Side-chain substitutions in a minibinder for an IclR-type protein

The surface covered by the binder consisted of an exposed β-strand, a loop and the helical stretch that follows them. It belonged to an HTH iclR-type domain-containing protein from Asticcacaulis, and the sequence used may represent only one domain of that protein. All structures and binding effects described here were computed, not measured.

Target sequence: MRSEDKGDAKPITGSQTLIRGLNIIEAVSRGASSLNALSNDLGLTRSTTYRLASALVERDYLVTVPRGGYALGPRLQALRPEPGLSAAVMSGGAQVATLELCRFALPVNAARMEVLSEAMRLCAKTIGDRLTQDD

Starting binder, 88 residues: MSEEEIKKLDKEDANTKAVLFLRVKIKKRKHVEKILEMVLKDLKEMKIKVIYFKVEKKVKGGKESFEDQIVIYAVGLYRNIRKYLRRN

Here is the predicted structure of the unmutated complex.
Amino acid sequence: MRSEDKGDAKPITGSQTLIRGLNIIEAVSRGASSLNALSNDLGLTRSTTYRLASALVERDYLVTVPRGGYALGPRLQALRPEPGLSAAVMSGGAQVATLELCRFALPVNAARMEVLSEAMRLCAKTIGDRLTQDD
Amino acid sequence: MSEEEIKKLDKEDANTKAVLFLRVKIKKRKHVEKILEMVLKDLKEMKIKVIYFKVEKKVKGGKESFEDQIVIYAVGLYRNIRKYLRRN
Repeated sequence: MRSEDKGDAKPITGSQTLIRGLNIIEAVSRGASSLNALSNDLGLTRSTTYRLASALVERDYLVTVPRGGYALGPRLQALRPEPGLSAAVMSGGAQVATLELCRFALPVNAARMEVLSEAMRLCAKTIGDRLTQDD
Repeated sequence: MSEEEIKKLDKEDANTKAVLFLRVKIKKRKHVEKILEMVLKDLKEMKIKVIYFKVEKKVKGGKESFEDQIVIYAVGLYRNIRKYLRRN
């Protein structure tokens, strides 16, 4: 008997295992960190959840933490989008949101970053002005 | 940076397709739907195709303090994306 043949295996046409693993990562990112919390959130057995989480730990998408449970692993830091531009959205004299531009397909250089930074400030201002008017 | 350098970049990029990956971190939930509506309407008006969007809400009891956020993944001509960002 192979240890990897726990009961929730699917036929070759489904991506269910991949989707379930991705859902675990998202649930952990939102704070559902214990095995029981993940099992309940995803509607999976504890054994299936444990197997999926363990595979994610093996690939550094998750880490185990003291007293049991999981947190996001270092692999996600390595995969995060390229550092982008941000601008504050102001309404009523207070910051109500932050607008972030995470990625372009074009090569990024200092000149292009400068042009986009100004555009981001204008975009954030427009959003904030519209929020102020509708309040 | 000189005006000539800016114009050269704009000429090079004028008909280039680009990806807009936009995240809006929002401090108060009451603003989420209004901001989403504004952004989606404006992108459509600028002929920027939204491939998907997602609203992520702060999870109760999480270890990290997350703000509510909107994530938008869109594609369009770079000049249209720049015009969207620079709207008066």

In the starting model, the binder's first strand paired with the target's strand and loop through backbone hydrogen bonds to V96, T98, E100 and C102. The binder's first helix lay near target A111, R112 and V115, its second against I127, R130 and L131, and its third against F104, L106, A119 and C123. Each candidate carried substitutions in the binder and was compared with the parent sequence, meaning the best design up to that point.

1. The F21I/R86M candidate, modelled in complex with the target, was seemingly a weaker binder. In the first strand, I21 kept the backbone bond and packing with target C102 but lost the phenylalanine's contact with R103. In the third helix, M86 touched target A119 just as arginine had. Either the shorter reach at 21 or the lost charge at 86 could have been responsible.

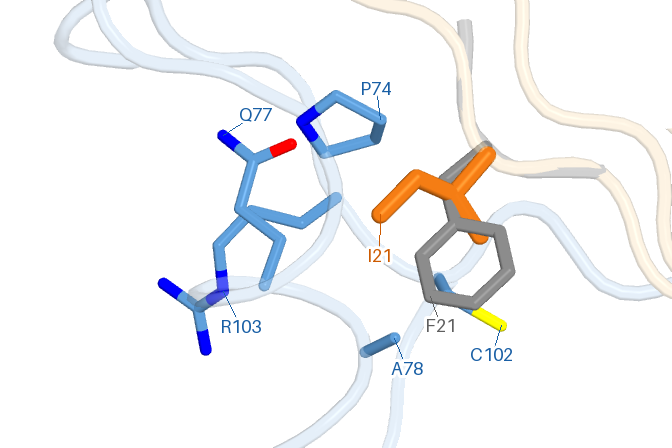
F21I near target C102 and R103, with the old binder laid onto the new pose, the old side chain gray, the new one orange and target residues blue. The close-ups each come from a single predicted structure, whose polar contacts are dashed; the text follows the consensus of the predictions, so the two can differ.

2. The M38K/G62P candidate looked, in the prediction, like a far worse binder than the parent sequence. No reliable pose emerged. M38, in the second helix, had packed against target I127, R130 and L131, so lysine would have brought a positive charge beside an arginine and two nonpolar side chains. G62 had made no steady target contact, but proline could have strained its loop.

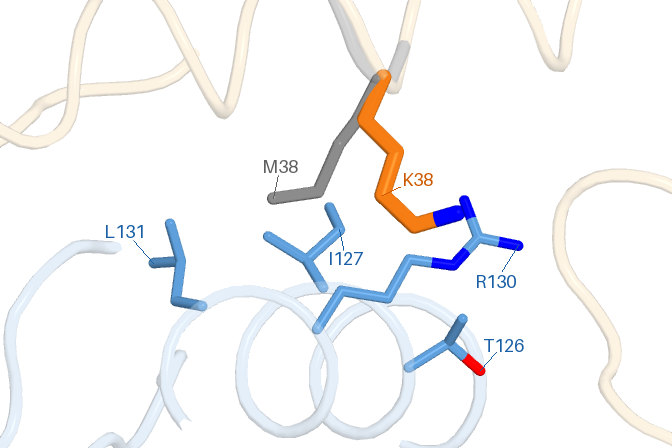
M38K beside target I127, R130 and L131, with the candidate laid onto the earlier design's pose.

3. Predicted binding after I6E and F66W was about the same. The glutamate gave up the packing of I6, in the first helix, against target V115, while loop position 66 stayed clear of the target with either ring. The contact at 6 appeared dispensable, although new contacts elsewhere, with target V65, P66 and P74, may have compensated.

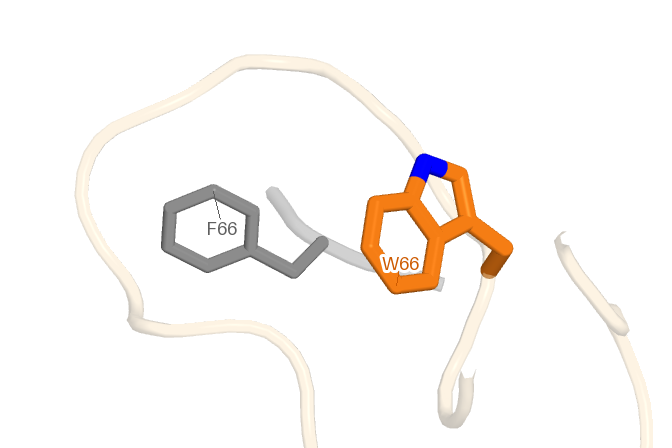
F66W, with the old binder laid onto the new pose and no target residue close enough to draw.

4. According to the prediction, D13H, L20V and L22Y made the binder far worse at holding the target. In the first helix, H13 replaced a salt bridge to target R112 with a hydrogen bond and packing, and no longer touched L106. In the first strand, V20 only grazed target L101, while Y22 extended the leucine's contact with L99 to L101. Binder M38 also lost target I127. The bulky, polar tyrosine may have fitted poorly among these nonpolar residues, but its effect was not isolated.

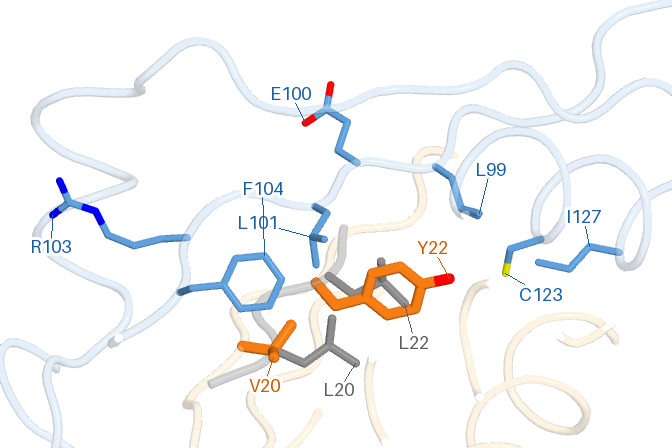
L22Y and L20V near target L99 and L101, with the old binder laid onto the new pose.

5. The modelled V24Y/K25Q candidate appeared to bind more weakly. Y24 packed against target L99, which valine had only brushed. Its strand neighbor Q25 retained the backbone bond to target T98 but exchanged the lysine's salt bridge with E100 for a hydrogen bond. Crowding at 24 or weaker electrostatic attraction at 25 could have explained the decline.

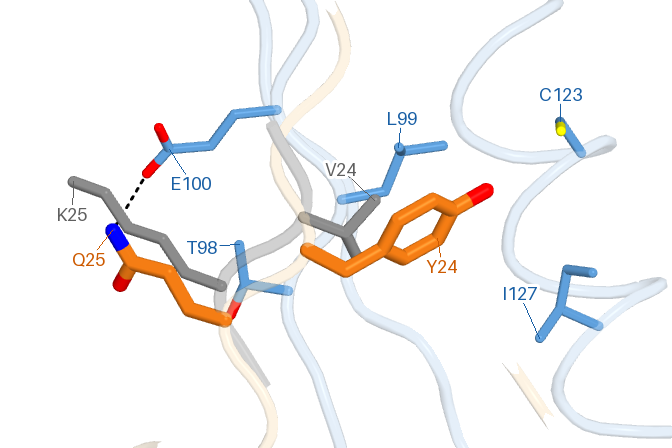
K25Q and V24Y along target T98, L99 and E100, with the old binder laid onto the new pose.

6. With G62L and R86I, the computed complex suggested a worse binder than the parent sequence. Loop position 62 still made no steady contact, and I86 touched target A119 as arginine had. Binder Y78 moved from target F104 toward R112. The local contacts offered little explanation, although here, as in candidate 1, a nonpolar residue at 86 accompanied a decline.

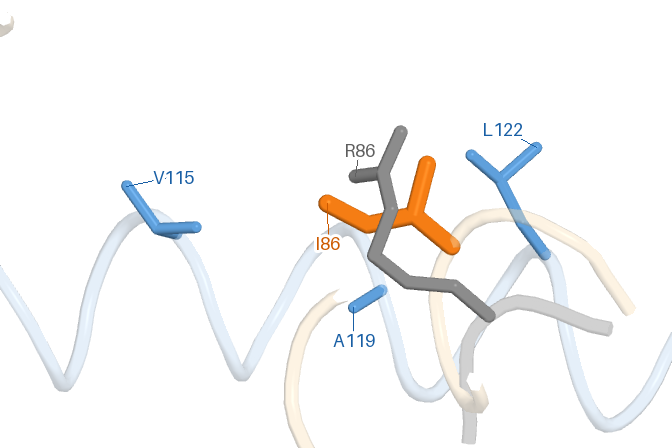
R86I near target V115, A119 and L122.

7. Binding after R23H and K25I was predicted to be essentially unchanged. Both strand residues lost their salt bridges to target E100, yet H23 kept its backbone bond to E100 and I25 its bond to T98. The isoleucine also packed against E100. Backbone pairing, which does not require a particular side-chain charge, therefore seemed more important here than the salt bridges.

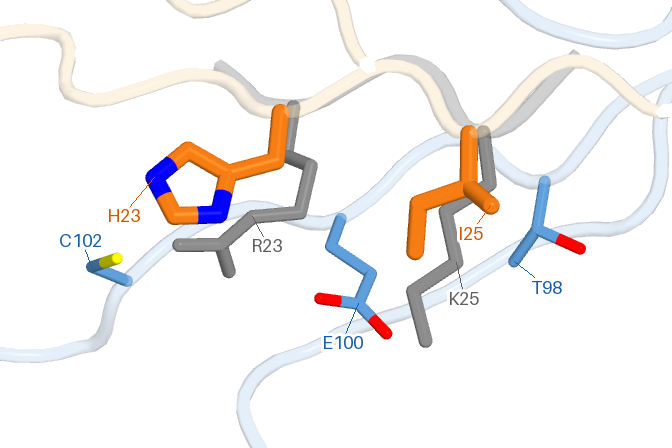
K25I and R23H opposite target T98, E100 and C102, with the old binder laid onto the new pose.

8. In the prediction, D13V and K28I left the binder no better or worse at holding the target. V13 lost the aspartate's salt bridge to target R112 and its packing on L106, while I28, in a loop, made fuller contact with target V96 than lysine had. Binder D10 took over the bridge to R112, which may have cushioned the loss.

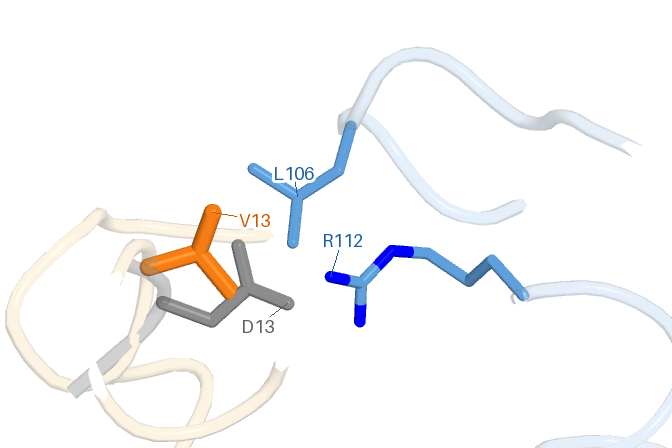
D13V near target L106 and R112, with the old binder laid onto the new pose.

9. The D13E/L85M candidate, modelled with the target, seemed a weaker binder. E13 preserved the bridge to target R112 but left L106. In the third helix, M85 kept target A119 and the backbone bond to C123, while its packing moved from C123 to M120. Binder D10 also bridged to R112, but binder R82 approached that like charge. Conservative substitutions had apparently been enough to unsettle the fit.

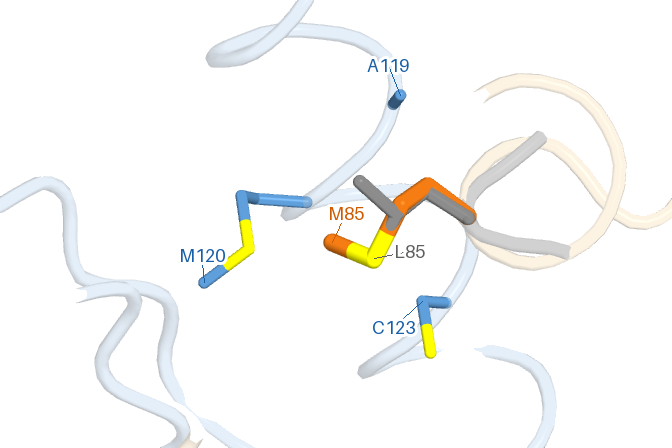
L85M near target A119, M120 and C123, with the old binder laid onto the new pose.

10. The F21L/I26R candidate was predicted to be a worse binder than the parent sequence. R26 lost the isoleucine's packing on target A97, and the strand pairing slipped by two residues. Binder V19 now bonded to target C102, L21 to E100 and R23 to T98. A long, charged side chain at a nonpolar contact was a plausible cause of the slip, although F21L could have contributed.

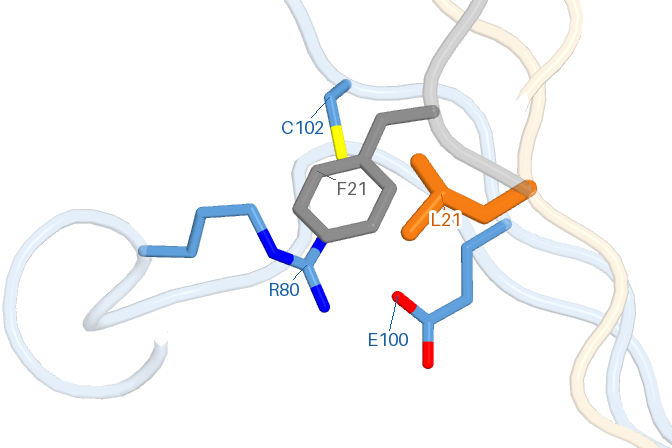
F21L near target R80, E100 and C102, with the old binder laid onto the new pose.

11. Computed binding after L9S, R23Y and I35A was far weaker. The complex could not be placed with confidence. L9, in the first helix, had packed on target A111 and R112, and I35, in the second, on I127 and L131. Serine and alanine would have removed much of that nonpolar surface, while Y23 could not have formed the salt bridge to target E100. Since candidate 7 had tolerated losing that bridge, the shortened helix residues were the likelier cause.

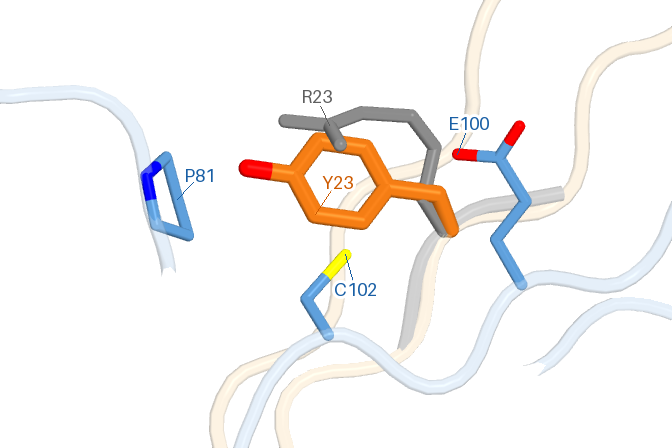
R23Y near target P81, E100 and C102, with the candidate laid onto the earlier design's pose.

12. According to the prediction, F21N, K49E and Q69N made little difference to the binder's hold on the target. N21 kept the backbone bond and packing with target C102, though not the contact with R103. In the second and third strands, formerly free of steady contacts at these positions, E49 only skimmed target P66 and N69 remained clear. An aromatic ring at 21 thus appeared unnecessary.

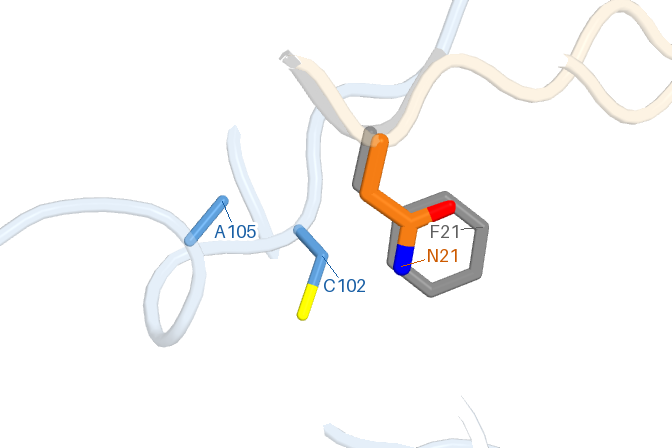
F21N beside target C102 and A105, with the old binder laid onto the new pose.

13. The I26H/Y78R candidate was seemingly a weaker binder when modelled with the target. H26 still packed on target A97. In the third helix, however, R78 gave up the tyrosine's packing on target F104 and L106 and lay close to R112. Lost nonpolar contact and repulsion between the arginines offered a likely explanation, though histidine at 26 could have shared in the cost.

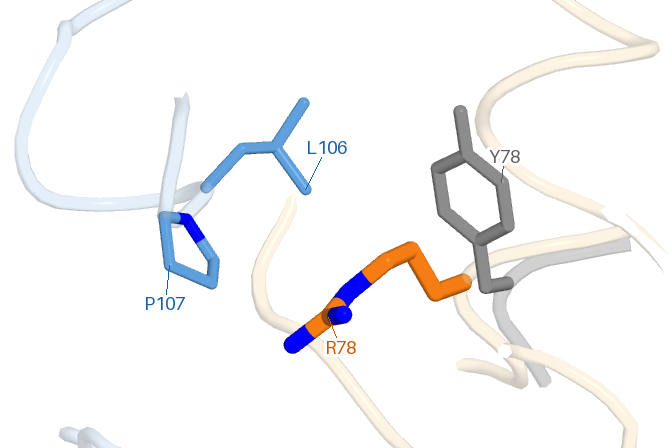
Y78R near target L106 and P107, with the old binder laid onto the new pose.

14. The V19D/V24I candidate looked like a poorer binder than the parent sequence in the prediction. D19 kept the valine's contact with target A105 and added a salt bridge to R103, while I24 packed more fully on L99. These gains did not explain the result. Aspartate generally suits a β-strand less well than valine, and, as in candidate 5, a larger residue at 24 may have fitted badly.

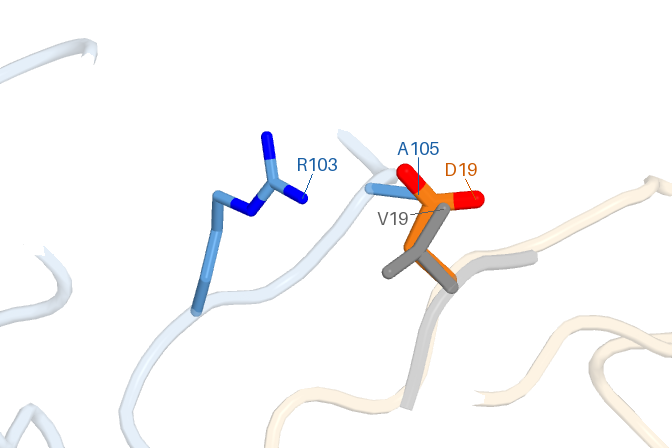
V19D beside target R103 and A105.

15. Predicted binding after D13W, K27I and F66N was much the same. W13 left target R112 and L106 to pack on P107 and V108. In the loop after the first strand, I27 reproduced the lysine's packing on target Q95 and V96 and its backbone bond to V96. N66, like the phenylalanine, made no steady contact. Neither the charge at 13 nor that at 27 seemed essential.

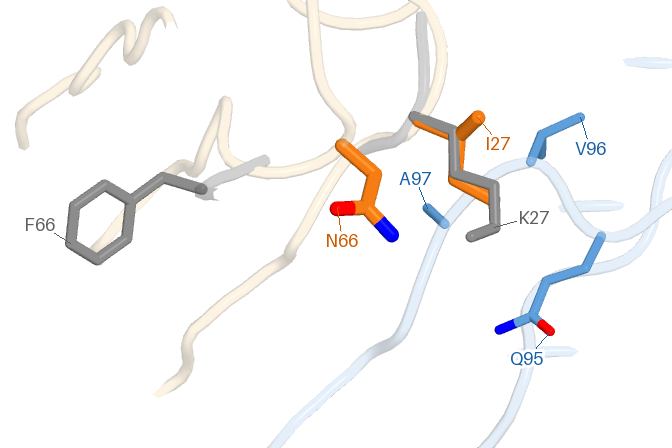
K27I and F66N, shown with target Q95, V96 and A97 and the old binder laid onto the new pose.

16. According to the prediction, T16E and Y84W made the binder better at holding the target. In the loop before the first strand, T16 had touched target L106, whereas E16 packed on P107 and formed a salt bridge with R112. W84 kept the tyrosine's contact with target C123, and binder V19 gained a backbone bond to A105. The new charge pair and the larger ring could each have helped. Both substitutions were carried forward in the new parent sequence.

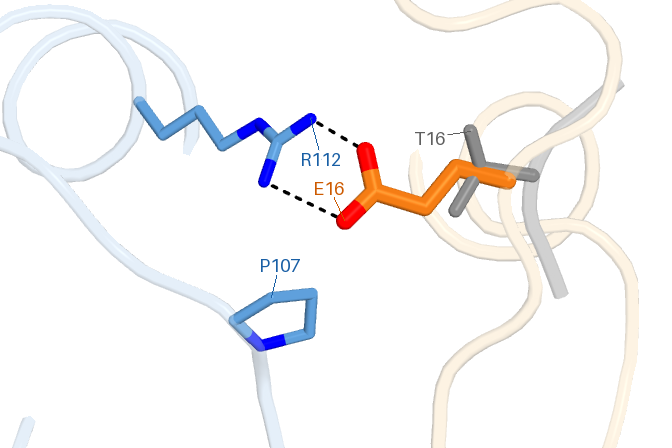
T16E beside target P107 and R112, with the old binder laid onto the new pose.

17. The L20A/Y78F candidate, modelled with the target, appeared weaker than this new parent sequence. A20, like leucine, only grazed target L101. F78 kept target L116 but exchanged R112 for L106. Elsewhere, binder E16 lost its bridge to R112 and V19 its backbone bond to A105. Those losses may have accounted for the decline, though it was unclear which substitution produced them.

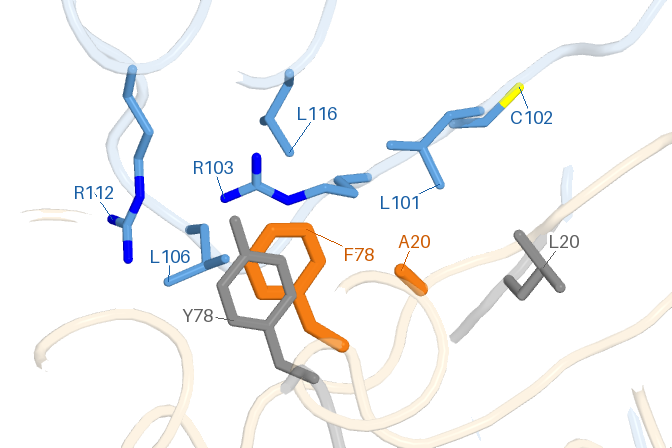
Y78F and L20A near target L101, L106, R112 and L116.

18. The K25E/L85N/N88F candidate was computed to be a worse binder than the parent sequence. E25 kept its backbone bond to target T98 but now faced E100 with a like charge. N85 touched target A119 and L122 but lost the leucine's packing and backbone bond with C123. At the binder's end, F88 packed on target T126, which asparagine had barely reached. Repulsion at 25 and polarity at 85 plausibly outweighed that gain.

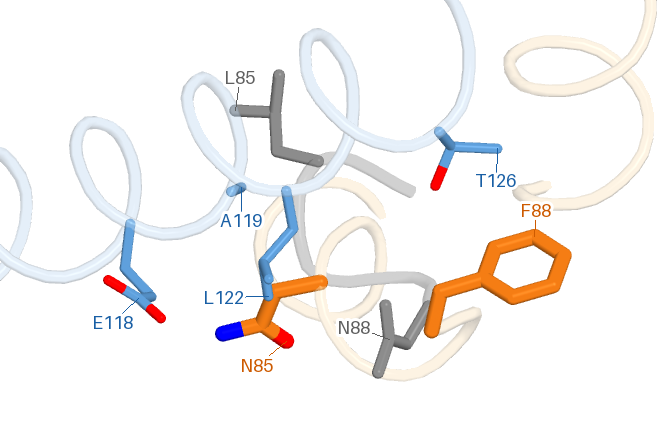
L85N and N88F near target E118, A119, L122 and T126, with the old binder laid onto the new pose.

19. Predicted binding after F21L, D42F and Y78F was stronger. L21 kept the backbone bond and packing with target C102, without the slip seen in candidate 10, but lost Q77 and A105. In the second helix, F42 traded a salt bridge with target R130 for packing on C123, T126 and I127. F78 kept target R112 and L116 and added P107. Covering the largely nonpolar patch with F42 was a likely source of the gain, since the other substitutions had each appeared in weaker candidates, but it was never tested alone. All three were retained.

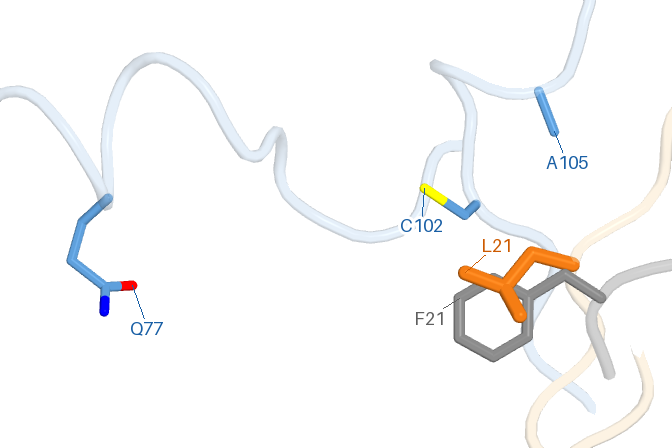
F21L beside target Q77, C102 and A105.

Candidate 19 was the best design overall, differing from the start by T16E, F21L, D42F, Y78F and Y84W. It was predicted to bind far better than the starting sequence, with a confidently modelled interface.

Final binder: MSEEEIKKLDKEDANEKAVLLLRVKIKKRKHVEKILEMVLKFLKEMKIKVIYFKVEKKVKGGKESFEDQIVIYAVGLFRNIRKWLRRN

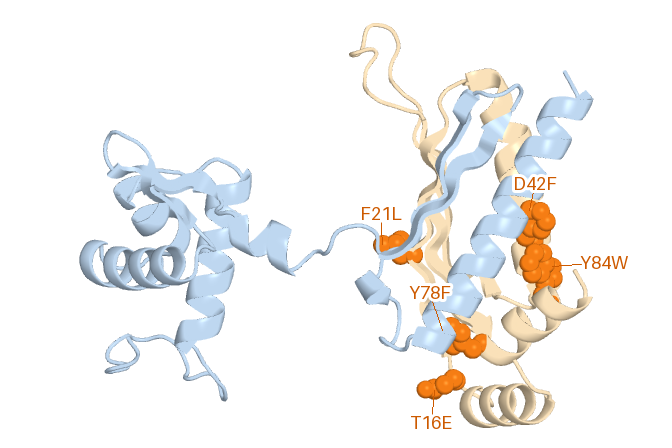
The whole final complex, with the target pale blue, the binder pale orange and the side chains that differ from the start as orange spheres.

Because substitutions were always combined, the preferences of single positions remained inferences. The predictions favored a binder strand held in register, with positions 21, 23, 25 and 27 bonded to the backbone of target C102, E100, T98 and V96. Side chains at these positions could vary, although an acid at 25, facing target E100, accompanied a decline. So did smaller residues at 20, larger ones at 22 or 24, aspartate at 19 and polar ones at 26. Near target R112, the predictions favored acidic residues, with E16 joining the more replaceable D13.

Along the target's helical surface, the predictions favored substantial nonpolar side chains. Binder I35, M38 and F42 together covered target C123, T126, I127 and L131, while F78 lay against P107, R112 and L116, and I81, W84 and L85 spanned V115 to C123. The changes to avoid, on this evidence, were positive charges at binder 38 or 78 beside the target's arginines, small residues at 9 and 35, and replacement of the leucine at 85.